# Reading a nanobody interface one side chain at a time

Our starting design is a 118-residue nanobody, set against a four helix bundle protein from the Microgenomates group.

Target sequence: MAQVKFDIYPRIFDVVVFTIRLTQRISKTEANKVIIAQLLRSVTSMGANAEEADGVSSKKDFIHCFTIVRKEGKESSFWVKLLGELNPALKIDCEKIIKELYEIVAIVSKIISRSREH

Starting nanobody: QVQLQESGGGLVQAGGSLRLSCAGSGRTDSIYRVAWFRQAPGKEREFVSSINLNLDYPVYRDSVKGRFTIARDNAANAVYLQMNSLKPEDTAVYYCAARPPSPGSAYWGQGTQVTVSS

Predicted structure:
Amino acid sequence: MAQVKFDIYPRIFDVVVFTIRLTQRISKTEANKVIIAQLLRSVTSMGANAEEADGVSSKKDFIHCFTIVRKEGKESSFWVKLLGELNPALKIDCEKIIKELYEIVAIVSKIISRSREH
Amino acid sequence: QVQLQESGGGLVQAGGSLRLSCAGSGRTDSIYRVAWFRQAPGKEREFVSSINLNLDYPVYRDSVKGRFTIARDNAANAVYLQMNSLKPEDTAVYYCAARPPSPGSAYWGQGTQVTVSS
């Protein structure tokens, strides 16, 4: 668990910061505003729940926090995909975020599974 | 496993430049982050810079911002650290480290000496 702690937490923080900075570069059309608001809520919730997981003392609470991290990561990926389709100039950066979120979700899924076994 | 080899160190006068390279071999397709650390004699190892390879997102220690640049060299399967405006306090052994996407220990290179004379 200690090695997982060091690897995943800064990785989640990085993608949250990168995503927030990307939204600052997007033109503020009405559609973009709505999607950005949803993305900012989900990606920051992912980050906050990861921070909470780092501080909890029970296995139940740890699994719960990471279940939320996984959920919010998947939701964030969807919003980023929409932004990439609506904003072609940013599509490459959106694909980078989607790839990183997919890897994070896969790691978090393994963390949850291993925590339930032991 | 991943093996890392630093190169490009040496002796340079203050104000000069050096480019360090961190070349990877083995199962490098699993590496998501490469970082540079340094250790001066009698001091603890300190963070210098890192890059998330999926996001292409660099981070720098404050004291090197604007002078050092970390970037991926896709042609050489390597990450480089361009060090400009070098100062005597930059004198240290520089190490690269790589972290895999899944939980695990970081891989470390052997280090390369950088010496900046006044």
């Amino acid at each position: 668990m200690a090695q997982v702690k060091f690897d995943i937490y800064p990785r989640i923080f990085d993608v949250v910061v990168f995503t927030i900075r990307l939204t600052q570069r997007i033109s503020k059309t009405e559609a973009n505003k709505v999607i950005i608001a949803q993305l900012l809520r989900s990606v920051t919730s992912m980050g906050a729940n990861a921070e909470e997981a780092d501080g909890v003392s029970s296995k139940k609470d740890f699994i719960h926090c990471f279940t939320i991290v996984r959920k919010e990561g998947k939701e964030s990926s969807f919003w980023v995909k929409l932004l990439g389709e609506l904003n072609p100039a940013l599509k490459i950066d959106c694909e980078k975020i989607i790839k990183e979120l997919y890897e994070i979700v896969a790691i978090v899924s393994k963390i949850i599974s291993r925590s339930r076994e032991h | 496993q991943v093996q890392l080899q630093e190169s490009g160190g040496g002796l340079v006068q203050a104000g000069g430049s050096l480019r360090l390279s961190c070349a990877g071999s083995g199962r490098t397709d699993s590496i998501y982050r490469v970082a540079w650390f340094r250790q001066a004699p009698g001091k603890e190892r300190e963070f210098v810079s890192s890059i998330n390879l999926n996001l292409d997102y660099p981070v720098y220690r404050d004291s090197v911002k604007g002078r050092f640049t970390i970037a991926r060299d896709n042609a050489a399967n390597a990450v480089y650290l361009q060090m400009n405006s070098l100062k005597p306090e930059d004198t240290a052994v520089y190490y690269c480290a790589a972290r895999p996407p899944s939980p695990g220990s970081a891989y470390w290179g052997q280090g390369t000496q950088v010496t900046v004379s006044s």

Every structure here is a computer model, and every statement about binding is a prediction drawn from the modelled interface, never a measurement. Residues are numbered sequentially along each chain, not by an antibody scheme.

All three of the nanobody's CDR loops rest on the target's helices. In CDR1, Tyr32 lies against target Arg11 and Arg33 forms a salt bridge with target Asp14. In CDR2, Asn52 and Asn54 hydrogen-bond to target Glu100, while Leu55 and Tyr57 pack around target Phe18. In CDR3, Arg99 pairs with target Asp7.

Each step makes one replacement in the nanobody and compares it with the parent, the best design so far.

## 1. Ser102→Thr

Ser102, in CDR3, has no steady contact with the target. Imagine a version that differs only by Ser102→Thr. How would its affinity compare?

Result: Predicted affinity is comparable, and the parent stays. Thr102 just grazes target Lys110, and the nanobody's Arg99 gains a hydrogen bond to the backbone of target Phe6. An extra methyl group at the periphery seems to matter little.

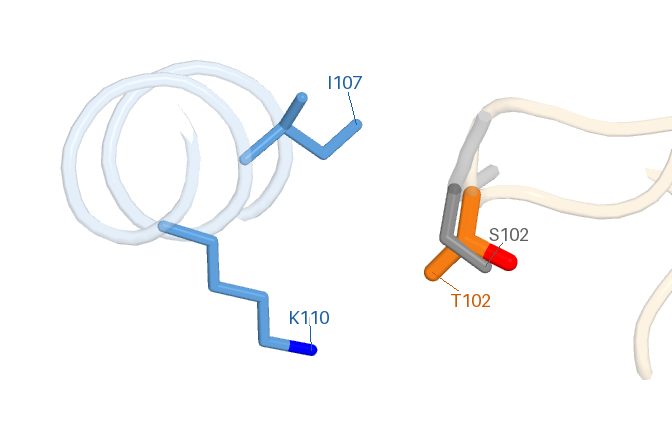
Ser102→Thr near target Ile107 and Lys110, with the old side chain in gray, the new one in orange and target residues in blue. Here and below, any dashes link polar atoms that lie close in one sampled model; only those that persist from model to model count as bonds in the text.

## 2. Tyr32→Arg

Tyr32, in CDR1, packs against target Arg11. Does Tyr32→Arg impair binding?

Result: No, predicted binding improves, and this becomes the parent. Arg32 still lies against target Arg11 and adds a salt bridge to target Glu103, which probably outweighs having two positive charges close together. Elsewhere, Arg33 now packs on target Pro10, and Asn52 touches and hydrogen-bonds to target Asp14, although Tyr57 loses a hydrogen bond to target Arg21.

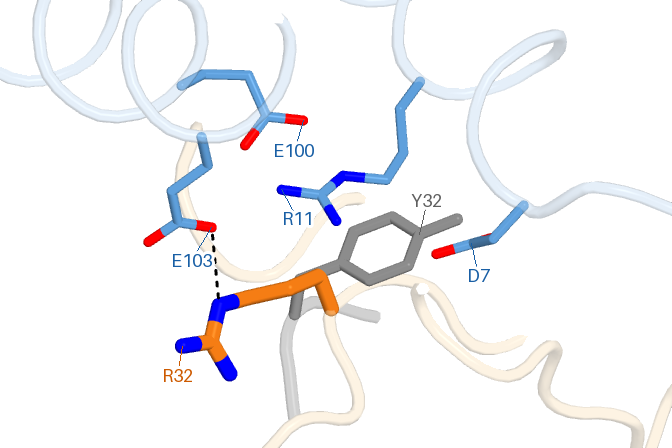
Tyr32→Arg with target Asp7, Arg11, Glu100 and Glu103.

## 3. Asn54→Trp

Asn54, in CDR2, rests on target Lys99 and Glu100 and hydrogen-bonds to Glu100 and Glu103. Would you say Asn54→Trp pushes affinity up or down?

Result: Far down, in the prediction, so the parent stays. The model cannot place this variant reliably. A bulky indole is probably a poor substitute for a small amide that donates hydrogen bonds to neighbouring carboxylates.

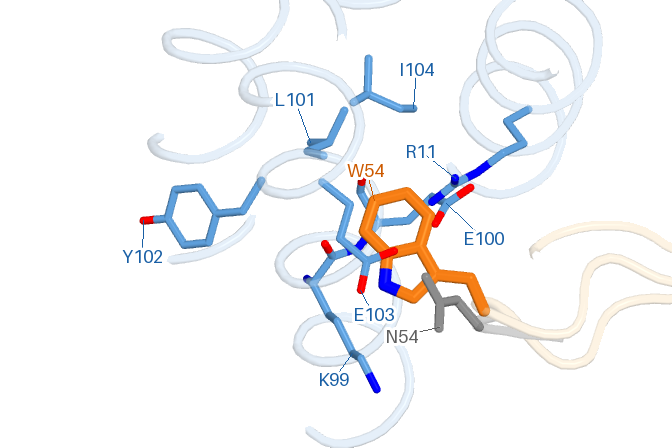
Asn54→Trp laid onto the parent's pose, with target Arg11 and the stretch from Lys99 to Ile104.

## 4. Leu55→Tyr

Leu55, in CDR2, nestles among target Asp14, Val15, Phe18, Lys96, Ile97 and Glu100. How does Leu55→Tyr affect the thermodynamic favourability of binding?

Result: Computed favourability falls sharply, and Leu55 stays. No dependable pose emerges. The leucine appears to fill a snug pocket with a greasy lining, where a long ring tipped with a hydroxyl would be hard to accommodate.

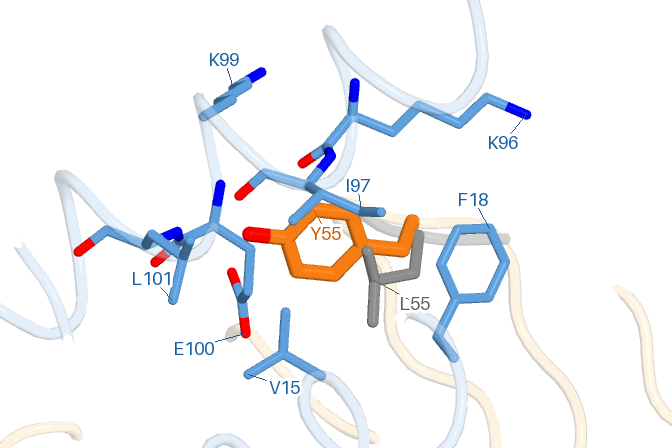
Leu55→Tyr laid onto the parent's pose, among target residues including Val15, Phe18, Ile97 and Glu100.

## 5. Tyr57→Gly

Tyr57, also in CDR2, lies against target Asp14 and Phe18. Picture the parent with only Tyr57→Gly changed. How would its affinity compare?

Result: Predicted affinity is far lower, and the replacement is dropped. The model finds no convincing arrangement for the complex. Glycine removes the ring that covers target Phe18, and it may also loosen the loop.

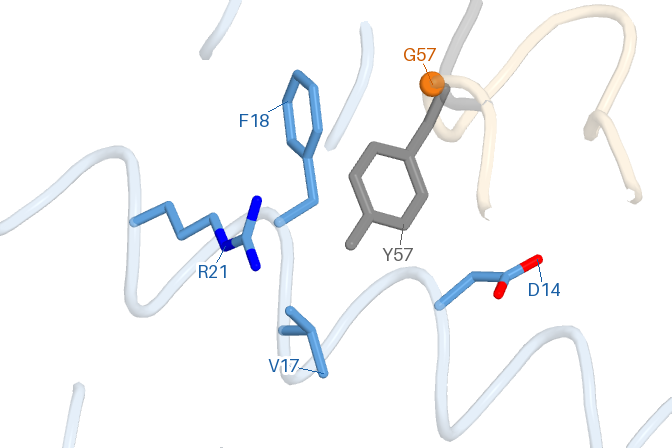
Tyr57→Gly laid onto the parent's pose, with target Asp14, Val17, Phe18 and Arg21.

## 6. Pro103→Val

The nanobody's Pro103, in CDR3, packs against target Phe6. Does Pro103→Val weaken binding?

Result: No, predicted binding is left about intact, and the parent stays. Val103 makes no lasting contact with the target, which suggests that the proline's touch on Phe6 contributes little.

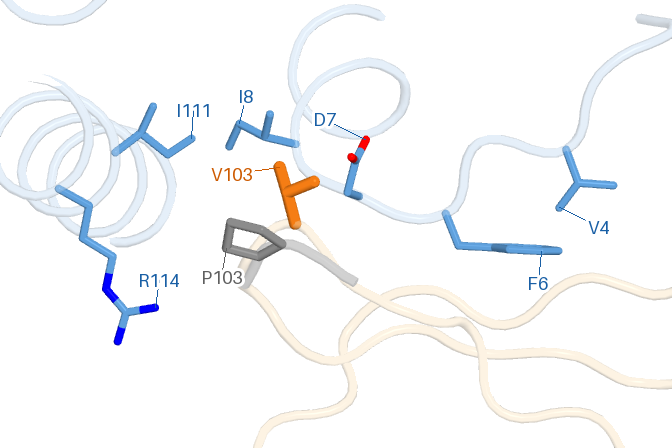
Pro103→Val near target residues including Val4, Phe6, Ile111 and Arg114.

## 7. Leu55→Gln

Leu55 sits against target Val15, Phe18 and Ile97, ringed by Asp14, Lys96 and Glu100. In your view, does Leu55→Gln move affinity up or down?

Result: Steeply down, the model predicts, so we keep the parent. There is no trustworthy pose to inspect. Glutamine is near leucine in size, but burying its polar amide against hydrophobic side chains is likely to be costly.

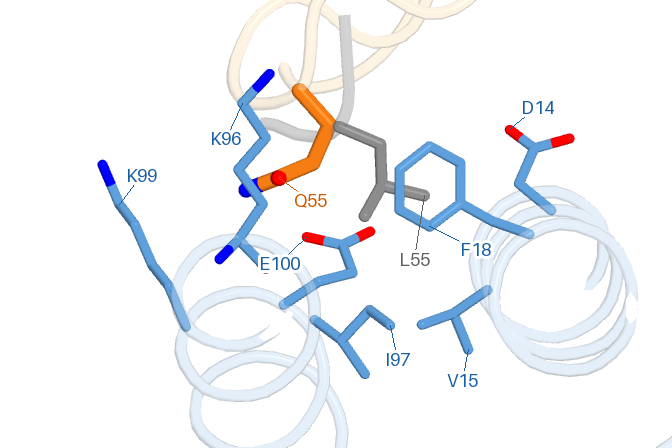
Leu55→Gln laid onto the parent's pose, with target residues including Asp14, Val15, Phe18 and Ile97.

## 8. Leu55→Phe

Leu55's pocket includes the target's aromatic Phe18 alongside Val15 and Ile97. What does Leu55→Phe do to the favourability of binding?

Result: Predicted favourability drops a long way, and the parent is unchanged. Again the binder finds no reliable placement. Phenylalanine lacks tyrosine's hydroxyl yet also fares poorly, so the pocket seems to select for size and shape as well as greasiness.

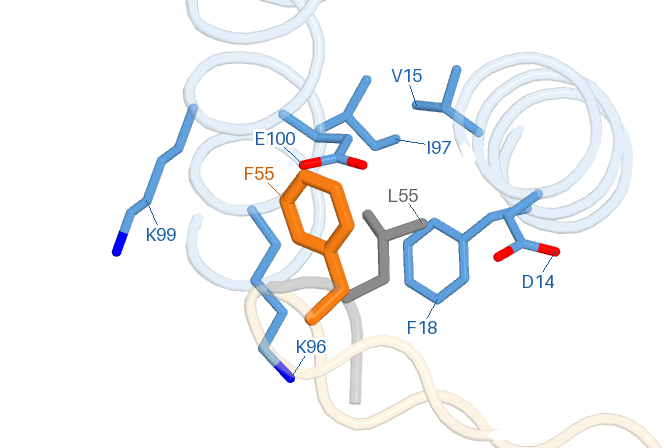
Leu55→Phe laid onto the parent's pose, with target residues including Val15, Phe18, Lys96 and Ile97.

## 9. Pro103→Asp

The nanobody's Pro103 still leans on target Phe6. Imagine a version differing only by Pro103→Asp. Where would its affinity stand?

Result: Predicted affinity is higher, and this is the new parent. Like valine before it, Asp103 has no steady contact with the target, so the contacts do not explain the gain. An effect on overall charge or loop shape is possible.

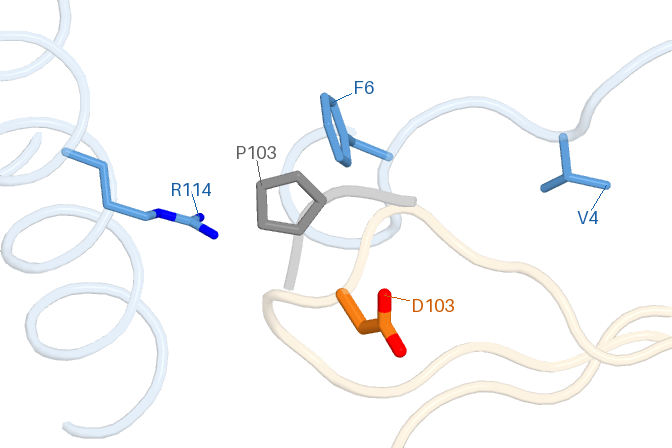
Pro103→Asp with target Val4, Phe6 and Arg114.

## 10. Pro101→Ser

Pro101, in CDR3, packs against target Ile107. Does Pro101→Ser impair binding?

Result: No, predicted binding is about the same, and the parent stays. Ser101 only brushes target Asp7, Arg11 and Ile107, and the nanobody's Arg99 stops packing on target Val4. Neither piece of packing appears essential.

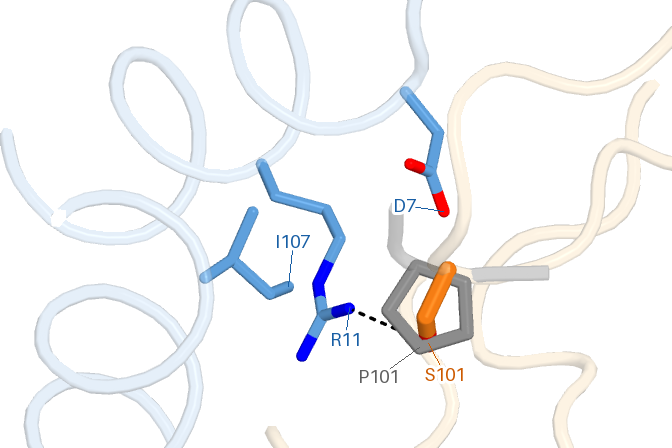
Pro101→Ser with target Asp7, Arg11 and Ile107.

## 11. Gly104→Leu

Gly104, in CDR3, makes only glancing contact with target Phe6. Do you expect Gly104→Leu to push affinity up or down?

Result: Down, by the prediction, so glycine stays. Leu104 does pack on target Phe6, and the contacts alone do not account for the loss. The loop may depend on backbone angles that glycine adopts more easily.

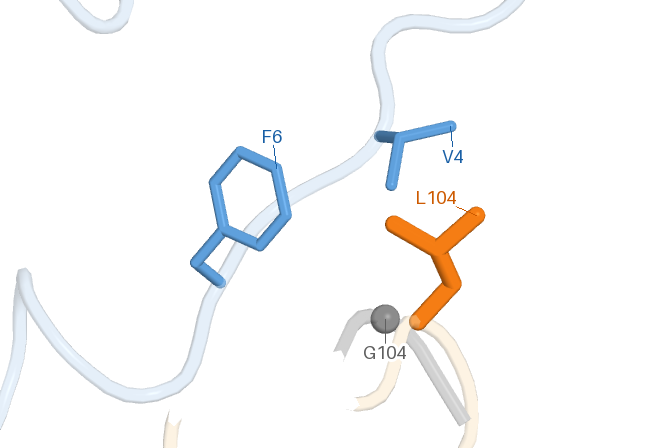
Gly104→Leu with target Val4 and Phe6.

## 12. Arg99→Asn

In this parent, the nanobody's Arg99 hydrogen-bonds to the backbone of target Val4 and Lys5 and packs on Val4, Phe6 and Asp7. How is the favourability of binding affected by Arg99→Asn?

Result: Computed favourability goes up, and this becomes the parent. The pose shifts, and Asn99 keeps only the packing on target Asp7. Lost contacts hardly explain a gain, but the shorter side chain may let the whole nanobody settle more comfortably.

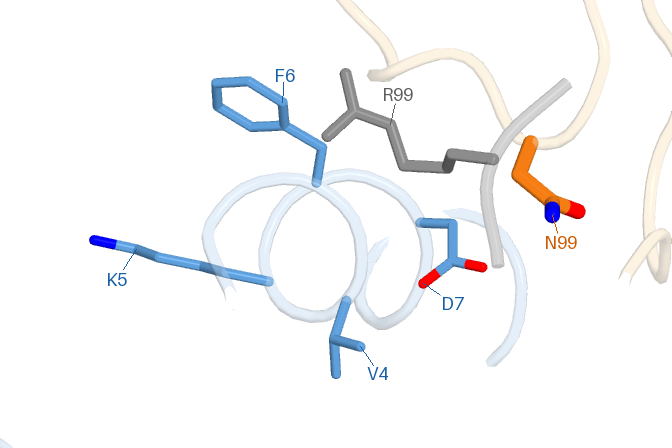
Arg99→Asn with target Val4, Lys5, Phe6 and Asp7.

## 13. Leu55→Phe

In the shifted pose, Leu55 still touches target Asp14, Val15, Phe18, Lys96, Ile97 and Glu100. Suppose we make Leu55→Phe in this parent. How would affinity compare?

Result: Predicted affinity is far lower, and Leu55 stays. The model again cannot settle on a pose. The CDR3 replacements apparently leave the pocket no more welcoming to a ring.

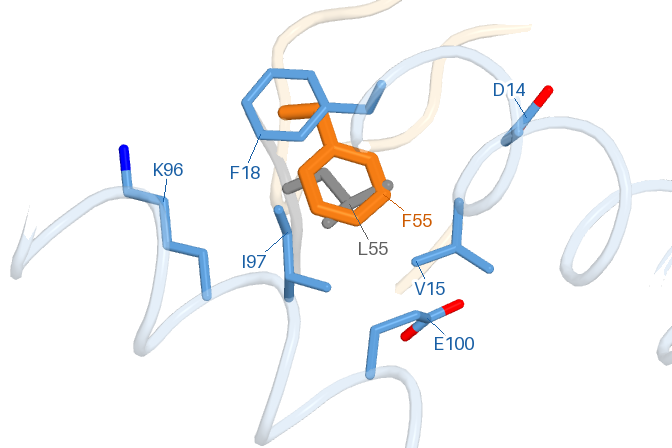
Leu55→Phe with target Asp14, Val15, Phe18, Lys96, Ile97 and Glu100.

## 14. Pro101→Tyr

Pro101 now packs against target Phe6. Does Pro101→Tyr hurt binding?

Result: Yes, predicted binding is impaired, and we keep the parent. The pose moves and Tyr101 lies against target Glu103. Arg33 gains packing on target Arg11, while Asn99 loses its contact with target Asp7. Since serine was tolerated in an earlier parent, the trouble is more likely tyrosine's bulk than the loss of proline.

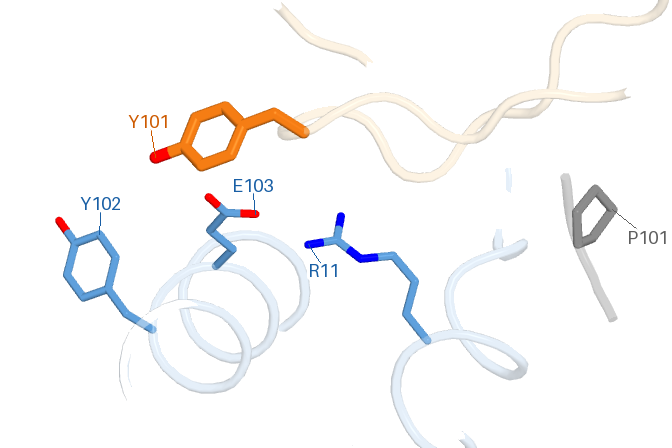
Pro101→Tyr with the parent laid onto the variant's pose, beside target Arg11, Tyr102 and Glu103.

## 15. Leu55→Ile

Leu55 reaches from target Asp14, Val15 and Phe18 across to Lys96, Ile97 and Glu100. Which way would you guess Leu55→Ile moves affinity?

Result: Far down, according to the model, so the parent stays. Ile55 keeps target Asp14, Val15, Phe18 and Lys96 but loses Ile97 and Glu100, while Tyr57 picks up target Val17. Isoleucine has the same atoms as leucine but branches nearer the backbone, which probably leaves part of the pocket unfilled.

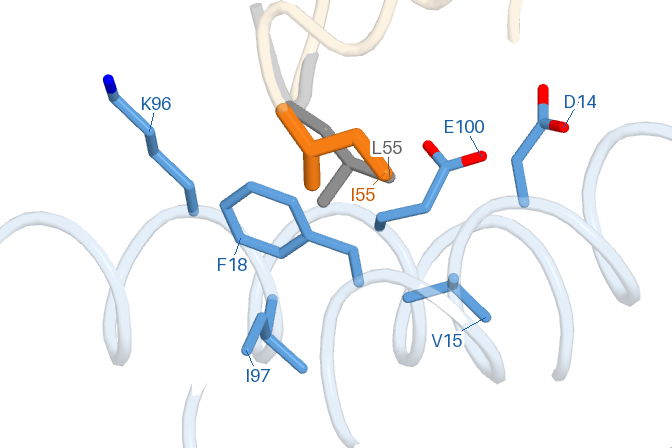
Leu55→Ile with target Asp14, Val15, Phe18, Lys96, Ile97 and Glu100.

## 16. Asn54→His

Asn54 packs on target Lys99 and Glu100 and hydrogen-bonds to Glu100 and Glu103. How does Asn54→His change the favourability of binding?

Result: Predicted favourability goes down, and Asn54 stays. His54 retains the packing and the bond to target Glu100, but now touches target Glu103 without bonding to it. The nanobody's Asp103 also gains contact with target Lys5. The ring seems to fit here while only partly reproducing the amide's hydrogen bonding.

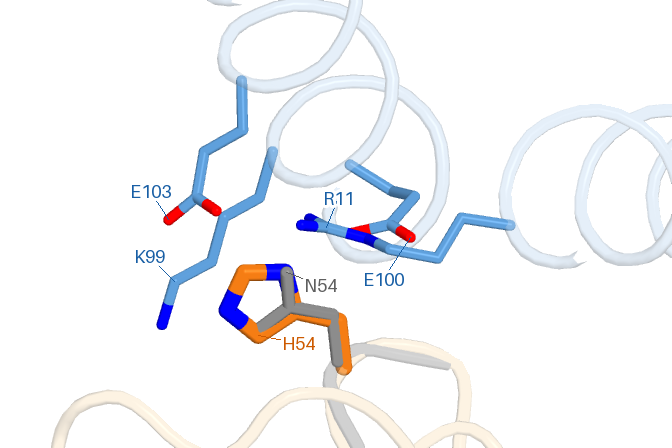
Asn54→His with target Arg11, Lys99, Glu100 and Glu103.

## 17. Asn54→Tyr

Asn54 links target Glu100 and Glu103 while resting on Lys99. Imagine the parent altered only by Asn54→Tyr. How would its affinity compare?

Result: Predicted affinity is much lower, and the replacement is set aside. No credible pose is found. With histidine costly and tyrosine and tryptophan more so, this site appears to need a compact hydrogen-bond donor.

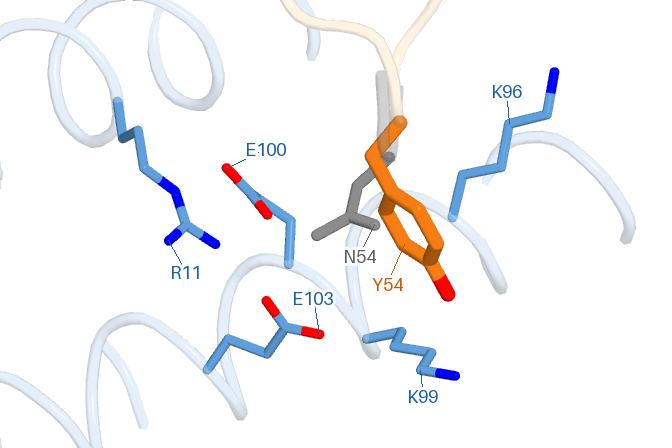
Asn54→Tyr laid onto the parent's pose, with target Arg11, Lys96, Lys99, Glu100 and Glu103.

## 18. Tyr57→Val

Tyr57 covers target Asp14 and Phe18. Does Tyr57→Val impair binding?

Result: Yes, predicted binding suffers severely, and the parent stays. Val57 still touches target Phe18 but no longer reaches Asp14. Taken with the glycine result, this suggests that the position needs a broad side chain spanning both residues.

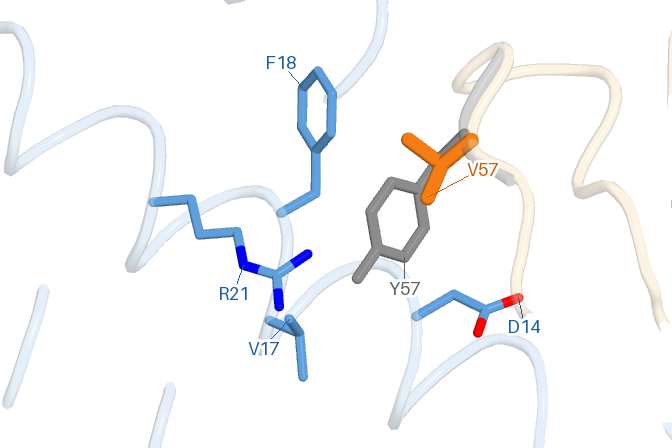
Tyr57→Val with target Asp14, Val17, Phe18 and Arg21.

## What this target wants

The best design comes from step 12 and carries Tyr32→Arg, Pro103→Asp and Arg99→Asn. It is predicted to bind far better than the start, though its modelled interface is only moderately confident.

Final nanobody: QVQLQESGGGLVQAGGSLRLSCAGSGRTDSIRRVAWFRQAPGKEREFVSSINLNLDYPVYRDSVKGRFTIARDNAANAVYLQMNSLKPEDTAVYYCAANPPSDGSAYWGQGTQVTVSS

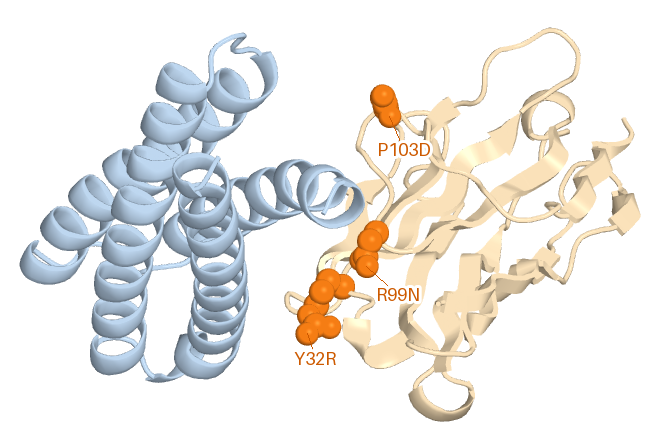
The final complex, with the target in pale blue, the nanobody in pale orange and the side chains that differ from the start as orange spheres.

The predictions favour an interface anchored by CDR2. They call for leucine at position 55, in the pocket lined by target Val15, Phe18 and Ile97, where aromatic rings, glutamine and even isoleucine fare badly. Position 54 prefers asparagine, bonding to target Glu100 and Glu103, over every ring tried. Position 57 prefers tyrosine's broad face, across target Asp14 and Phe18, to small side chains.

Around that core, the models favour arginine at position 32, pairing with target Glu103. Arg33 and Asn52, never varied here, supply polar contacts to target Asp14.

CDR3 is more forgiving. The predictions favour asparagine at 99 and aspartate at 103, for reasons the contacts leave unclear, and tolerate small replacements at 101 and 102. They argue against adding bulk at 101 or 104, even when it creates a new contact.